The target is a Fungal N-terminal domain-containing protein from the Fusarium fujikuroi species complex, possibly a single domain of it: MADPVGITGTAIGVVSFGLQLYTGISQYLGAVKGRDEDLQRAKQYANAFQASLKVLGDTILKVNDEQAAAKSVIQDCKLSCEAELTALGALLNDLKGPQPLQDDPFSKVKGSLQKWSYPFKQRNLSRLEERLESTNSILKLSLSALQL

The starting design is a 94-residue minibinder: DRAEERFEKAVDRYEEKFDDVEDDDDDDDDDDDRLKKLLRMWLKMQAVRARFEQQAGDAELSEKTRRKYRRFQKLLRKVEAKVQRLLARRERRQ

The predicted pose of the binder on its target:
């Protein structure tokens, strides 16, 4: 049983935060229009992110945390994952911030704004992919550390 | 700036720690212990990097700190490369 204030419980909280971010990322990618190849790649990174988080959560719960060495590995994984997920969350908030198009009921105003969003949309997708790649690397190596 | 000072000290510490691990590399008959040590080091370094980036934000960094940041990124790549080599070796044994 994971104690919510113990190291295992707080580490599971970080995984849960990551899964909430995945939901927001999936919603963002579903709403973004771009080249099919770029969106497919971003969705693949997002799917890997979700899968890694699920396995990480399961793995953390299976670790025998009675030993100090096991607690230390969980702590190292938690701190690095939390720091990286916080950065990913900040990026997602930046990408999904105020959306004037959602608050504007007039479609002809949307046509004018689409010109300005194309360069930002392309760069924003690249930023998300880069952050997801970094996050996935940390998740994968965290799993490796826990399984040793 | 205190954030810059803490980061620069961390860079020096991890450079020394990696040098120590490199010195043991030729003598080690237990790759799994070395791999675990390097994985934990890499994770701690990633946390240091991420925290510093958030604390610094858009602030102008001193030339000394910027140079140390680049050194730290290079060190991260070296540690990860060694981790990946040991992981590949371990997978071949399985």
């Amino acid at each position: 049983m994971a104690d919510p204030v113990g190291i295992t419980g707080t580490a599971i909280g970080v995984v849960s935060f990551g899964l909430q971010l995945y939901t927001g990322i999936s919603q963002y990618l579903g709403a973004v229009k771009g080249r099919d190849e770029d969106l497919q790649r971003a969705k693949q990174y997002a799917n890997a992110f979700q899968a890694s988080l699920k396995v990480l959560g399961d793995t953390i719960l299976k670790v025998n945390d009675e030993q100090a060495a096991a607690k230390s590995v969980i702590q190292d994984c938690k701190l690095s994952c939390e720091a990286e997920l916080t950065a990913l969350g900040a990026l997602l908030n930046d990408l999904k911030g105020p959306q004037p198009l959602q608050d504007d009921p007039f479609s002809k105003v949307k046509g004018s704004l689409q010109k300005w969003s194309y360069p930002f949309k392309q760069r924003n997708l690249s930023r998300l992919e880069e952050r997801l790649e970094s996050t996935n690397s940390i998740l994968k190596l965290s799993l490796s550390a826990l399984q040793l | 700036d205190r954030a810059e000072e803490r980061f620069e000290k961390a860079v020096d510490r991890y450079e020394e720690k990696f040098d120590d691990v490199e010195d043991d590399d030729d003598d080690d008959d237990d790759d799994d212990d070395r791999l675990k040590k390097l994985l934990r080091m890499w994770l701690k370094m990633q946390a240091v990097r991420a925290r510093f980036e958030q604390q610094a934000g858009d602030a102008e960094l001193s030339e000394k700190t910027r140079r140390k940041y680049r050194r730290f990124q290079k060190l991260l790549r070296k540690v990860e490369a060694k981790v990946q080599r040991l992981l590949a070796r371990r997978e071949r044994r399985q």

The site is mostly helical. One stretch of the target, S72 to A90, carries the acidic D76 and E84; another, R131 to the loop residue L148, includes the hydrophobic I138, L141 and A145. The binder meets both with helix 2, assisted by helix 3.

All structures and binding effects here are computed, and none is measured. Each mutation is made in the binder, on the running best, which is initially the starting design.

Is A50->T likely to hurt the interaction with the target?

Result: Yes, a large loss is predicted. Binder A50, on helix 2, rests against target A83, and with threonine there the model finds no reliable binding pose. A branched, partly polar side chain may not fit where two alanines meet.

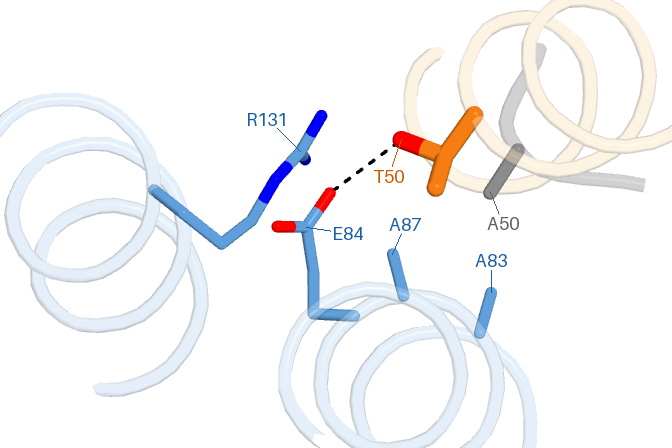
A50->T is shown with target A83, E84, A87 and R131, with the old side chain gray, the new one orange and target residues blue. Dashes in these pictures mark polar contacts in a single prediction; the text follows the consensus of the predictions, so the two can differ.

How does Q46->Y affect the binder's recognition of the target?

Result: Predicted recognition suffers badly. Binder Q46, on helix 2, lies against target I138, and the mutant cannot be placed with confidence. A rigid aromatic ring may be too bulky for a space that accepts flexible glutamine.

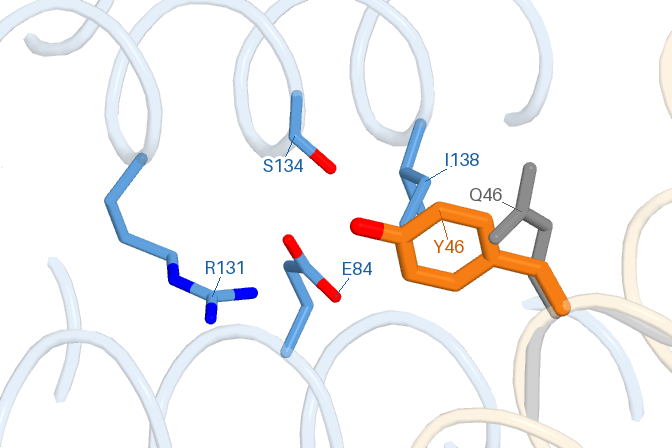
Q46->Y is laid onto the earlier design's pose, beside target E84, R131, S134 and I138.

Is L87->N worth making?

Result: Probably not; binding is predicted to fall sharply. Binder L87, on helix 3, only grazes target L141 and S144, yet the mutant has no convincing pose. Such light contact does not explain the loss, though asparagine, a poor helix former, might unsettle the binder itself.

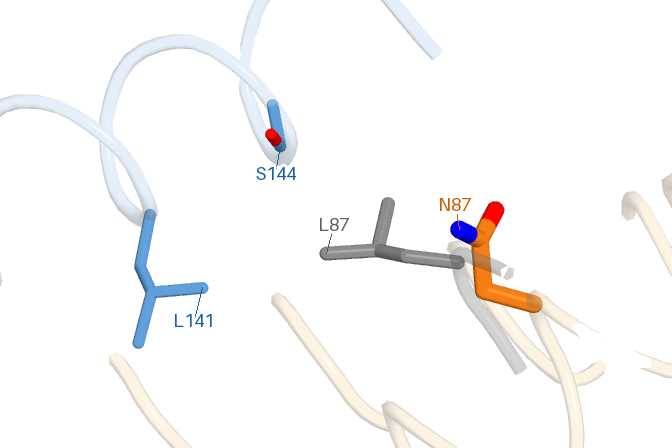
L87->N is shown with target L141 and S144.

Where does the L39->I + L43->E mutant land relative to the running best?

Result: Far below it in the predictions. On helix 2, binder L39 contacts target L141, S144 and A145, while binder L43 contacts target C77, S80 and S142. No dependable complex emerges. Isoleucine stays hydrophobic, whereas glutamate may bury a charge, but this mutant alone cannot separate their effects.

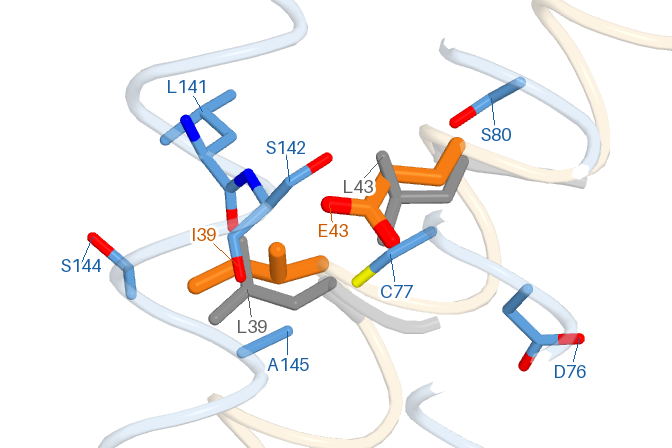
L39->I + L43->E is laid onto the earlier design's pose, among target D76, C77, S80, L141, S142, S144 and A145.

Would R40->M + V83->L count as an affinity-maturing change?

Result: No, predicted affinity erodes severely. Binder R40, on helix 2, touches target S72 and V73 and forms a salt bridge with target D76. Binder V83, on helix 3, just brushes target L141. The mutant's placement is uncertain. Methionine cannot keep the salt bridge, a plausible cost, although the larger leucine may also contribute.

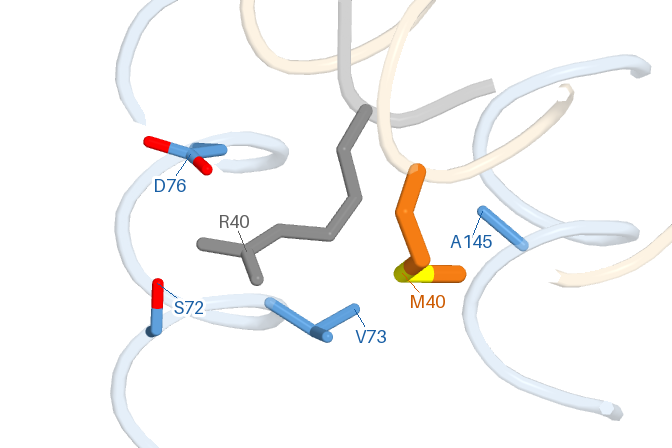
R40->M is shown with target S72, V73, D76 and A145.

How does L39->F + A50->H rate as a modification to binding?

Result: Very harmful, according to the prediction. Both mutations put rings on helix 2, where binder L39 meets target L141, S144 and A145 and binder A50 meets target A83. The model settles on no pose. Crowding at either position could be responsible.

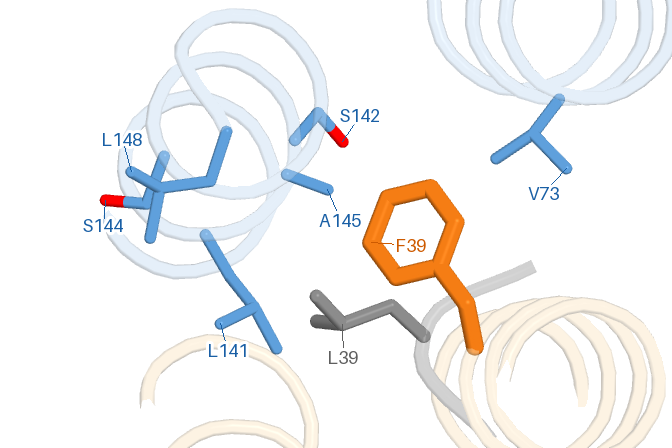
L39->F is shown with target V73, L141, S142, S144, A145 and L148.

Is A47->S + L87->Q likely to hurt the interaction?

Result: Yes, it is predicted to hurt greatly. Binder A47, on helix 2, sits against target S80, and binder L87 skims target L141 and S144. Both positions become more polar, and no trustworthy pose remains. Packing at the interface or within the binder may suffer, but neither mutation can be singled out.

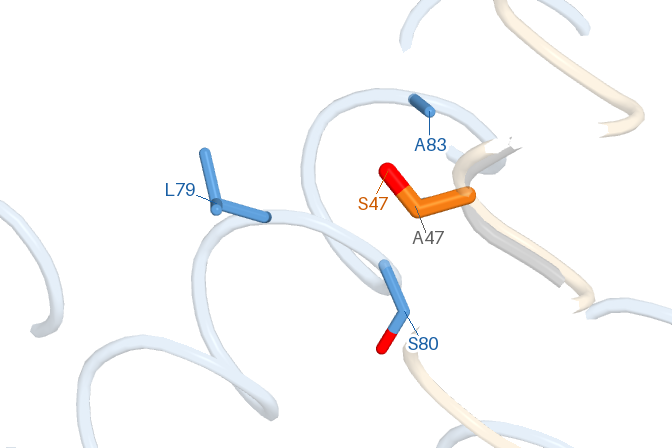
A47->S is laid onto the earlier design's pose, beside target L79, S80 and A83.

What does W42->F + R51->H do to recognition of the target?

Result: Modelled recognition is much poorer. On helix 2, binder F42 keeps tryptophan's contacts with target I138 and L141 but loses target S137. Binder R51 lightly touches target L79, whereas histidine finds no consistent partner.

Elsewhere, binder E80 gains a hydrogen bond to target S137, but binder R40, L43 and A47 lose their packing against target S72, S142 and S80, respectively. The smaller ring may let helix 2 shift, although the two mutations are not tested apart.

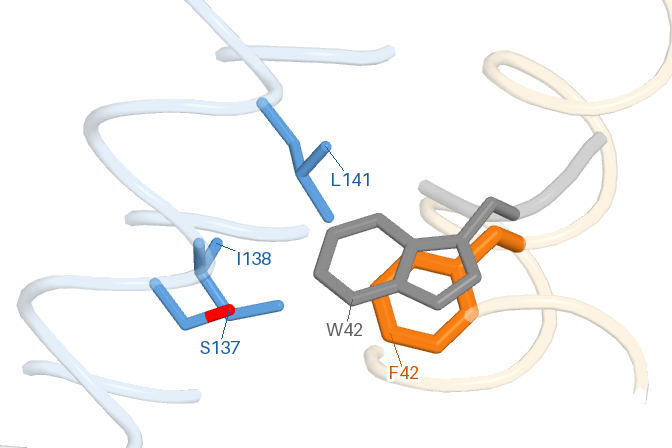
W42->F is shown with target S137, I138 and L141.

Is L35->E worth trying in the binder?

Result: Probably not; a steep drop in binding is expected. Binder L35, on helix 2, makes a hydrophobic contact with target L148, and the mutant has no clear binding position. Charged glutamate is presumably a poor partner for that leucine.

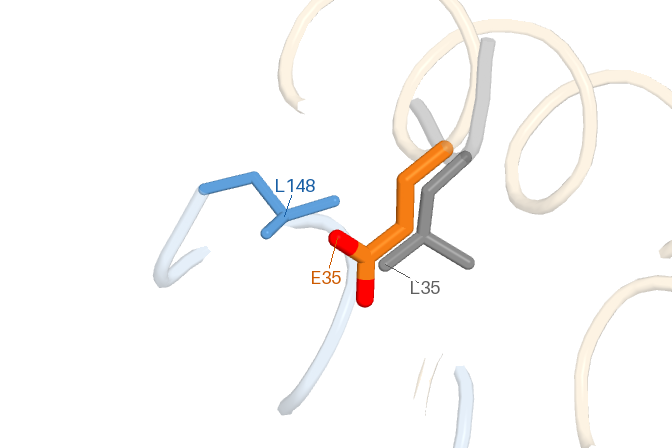
L35->E is laid onto the earlier design's pose, beside target L148.

Where does L39->A stand against the running best?

Result: Far below it in predicted binding. Binder L39 reaches target L141, S144 and A145, and no reliable complex is found once it is shortened. Alanine's lone methyl group probably leaves this patch underfilled.

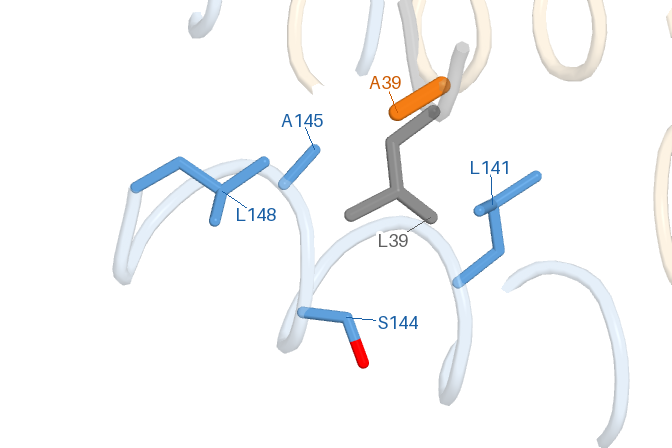
L39->A is shown with target L141, S144, A145 and L148.

Would L39->F + Q54->N mature affinity?

Result: No, computed affinity falls a long way. Phenylalanine again replaces the leucine facing target L141, S144 and A145, while binder Q54, on helix 2 and in faint contact with target T86 and A87, is shortened. The pose is unresolved. Two poor mutants now share F39, suggesting that the ring fits badly, but neither isolates it.

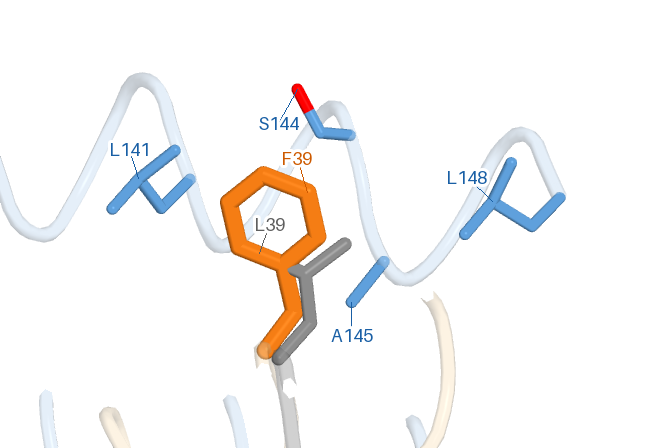
L39->F is laid onto the earlier design's pose, beside target L141, S144, A145 and L148.

How does K44->H rate as a change to binding?

Result: Strongly harmful, the model predicts. Binder K44, on helix 2, lies against target D76, and the mutant cannot be positioned reliably. Histidine is shorter and mostly uncharged at neutral pH, so it probably complements the aspartate less well.

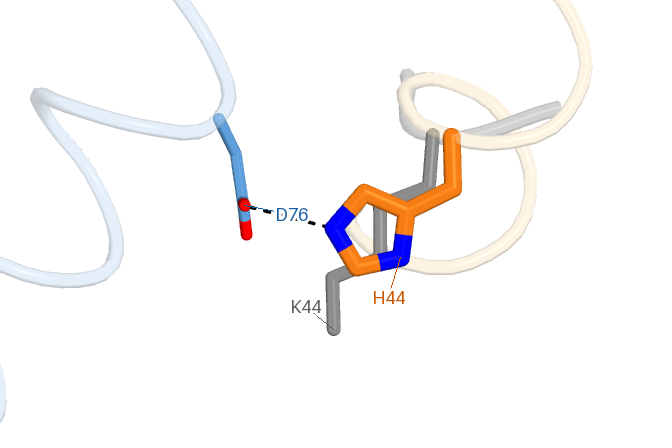
K44->H is shown with target D76.

Is L43->D likely to weaken the interaction?

Result: Yes, a severe weakening is predicted. Binder L43 nestles among target C77, S80 and S142, spanning both stretches of the site. With aspartate, no credible pose appears. The likely costs are lost packing and a partly buried negative charge near target D76.

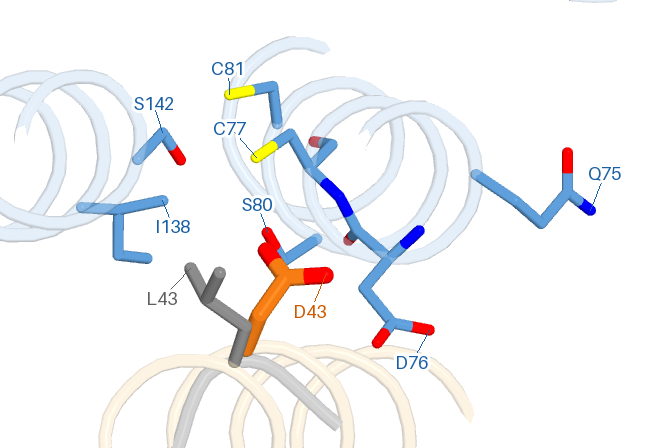
L43->D is laid onto the earlier design's pose, among target residues including D76, C77, S80, I138 and S142.

How does L39->I on its own affect recognition?

Result: Predicted recognition improves, and this mutant becomes the running best. Binder I39 keeps the contacts with target L141, S144 and A145, while binder L43 loses its contact with target S142. These contacts do not explain the gain; isoleucine may simply fit better, with the same size but different branching. The result also points to L43->E as the damaging half of the earlier pair.

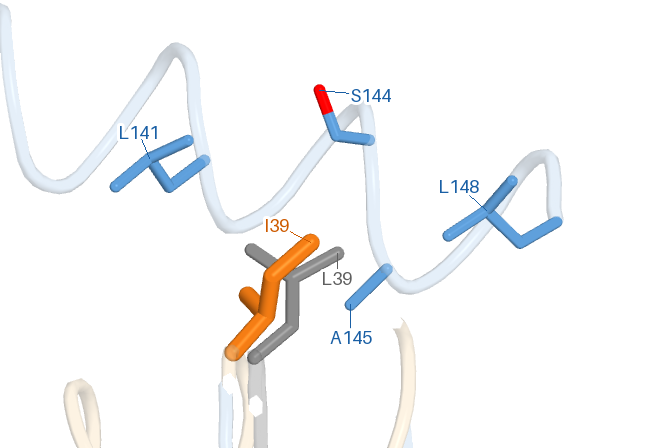
L39->I is shown with target L141, S144, A145 and L148.

With binder I39 in place, is Q46->Y worth making?

Result: Probably not; predicted binding again drops heavily. Binder Q46 still rests on target I138, and tyrosine leaves the pose in doubt. The change at binder position 39 apparently does not help accommodate the ring.

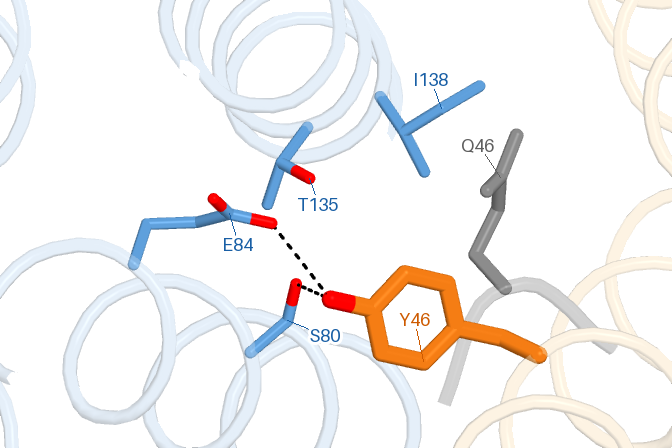
Q46->Y is shown with target S80, E84, T135 and I138.

Where does K44->R + R90->H land relative to the running best?

Result: Above it in the predictions, and both mutations are carried forward alongside I39. Binder R44 stays against target D76 and adds a salt bridge to it. On helix 3, binder H90 keeps arginine's contact with target L148. Binder R40 also gains a hydrogen bond to the backbone of target S72. Arginine's broad, charged tip pairs well with a carboxylate, which could explain the gain, but neither mutation can take the credit alone.

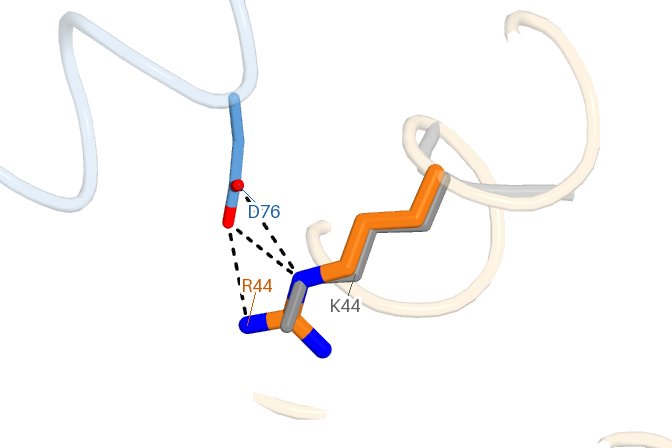
K44->R is shown with target D76.

Would Q46->Y be affinity-maturing in a binder carrying I39, R44 and H90?

Result: No, it is predicted to erode affinity greatly, and the running best stays. Replacing the glutamine that contacts target I138 once more yields no dependable pose. The same outcome in three backgrounds suggests a local misfit.

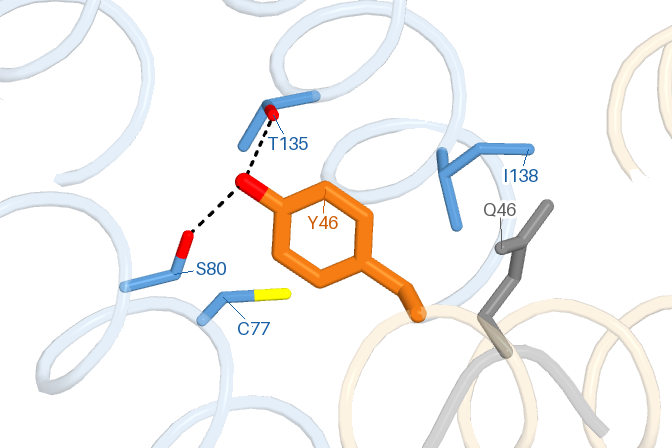
Q46->Y is shown with target C77, S80, T135 and I138.

The best design overall carries L39->I + K44->R + R90->H, has a confidently modelled interface and is predicted to bind far better than the start: DRAEERFEKAVDRYEEKFDDVEDDDDDDDDDDDRLKKLIRMWLRMQAVRARFEQQAGDAELSEKTRRKYRRFQKLLRKVEAKVQRLLARHERRQ

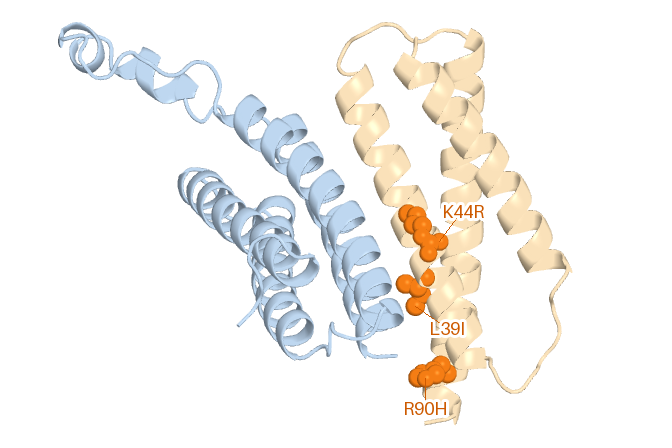
The whole final complex is shown with the target pale blue, the binder pale orange and the side chains that differ from the start as orange spheres.

Against this target, the predictions favor a binder helix with closely fitted hydrophobic side chains: L35 against target L148, I39 against target L141 and A145, W42 across target S137, I138 and L141, and L43 against target C77 and S80. At binder position 39, isoleucine is preferred to leucine, and alanine appears too small. From helix 3, binder V83 and H90 add contacts with target L141 and L148, respectively.

Around this core, the predictions favor long, oppositely charged partners for the target's charges. In the final model, binder R40 and R44 both form salt bridges with target D76, binder R49 with target E84, and binder E53 with target R131, although the last two pairs are untested by mutation. The best design also keeps glutamine at binder position 46 and small alanines at 47 and 50, facing target I138, S80 and A83.

In the binder, the predictions argue against acidic residues at 35 or 43, histidine at 44, tyrosine at 46, threonine at 50 and asparagine at 87, despite that position's light contact. Phenylalanine at 39 or 42 and loss of the charge at 40 also look unfavorable, though that evidence comes only from paired mutations.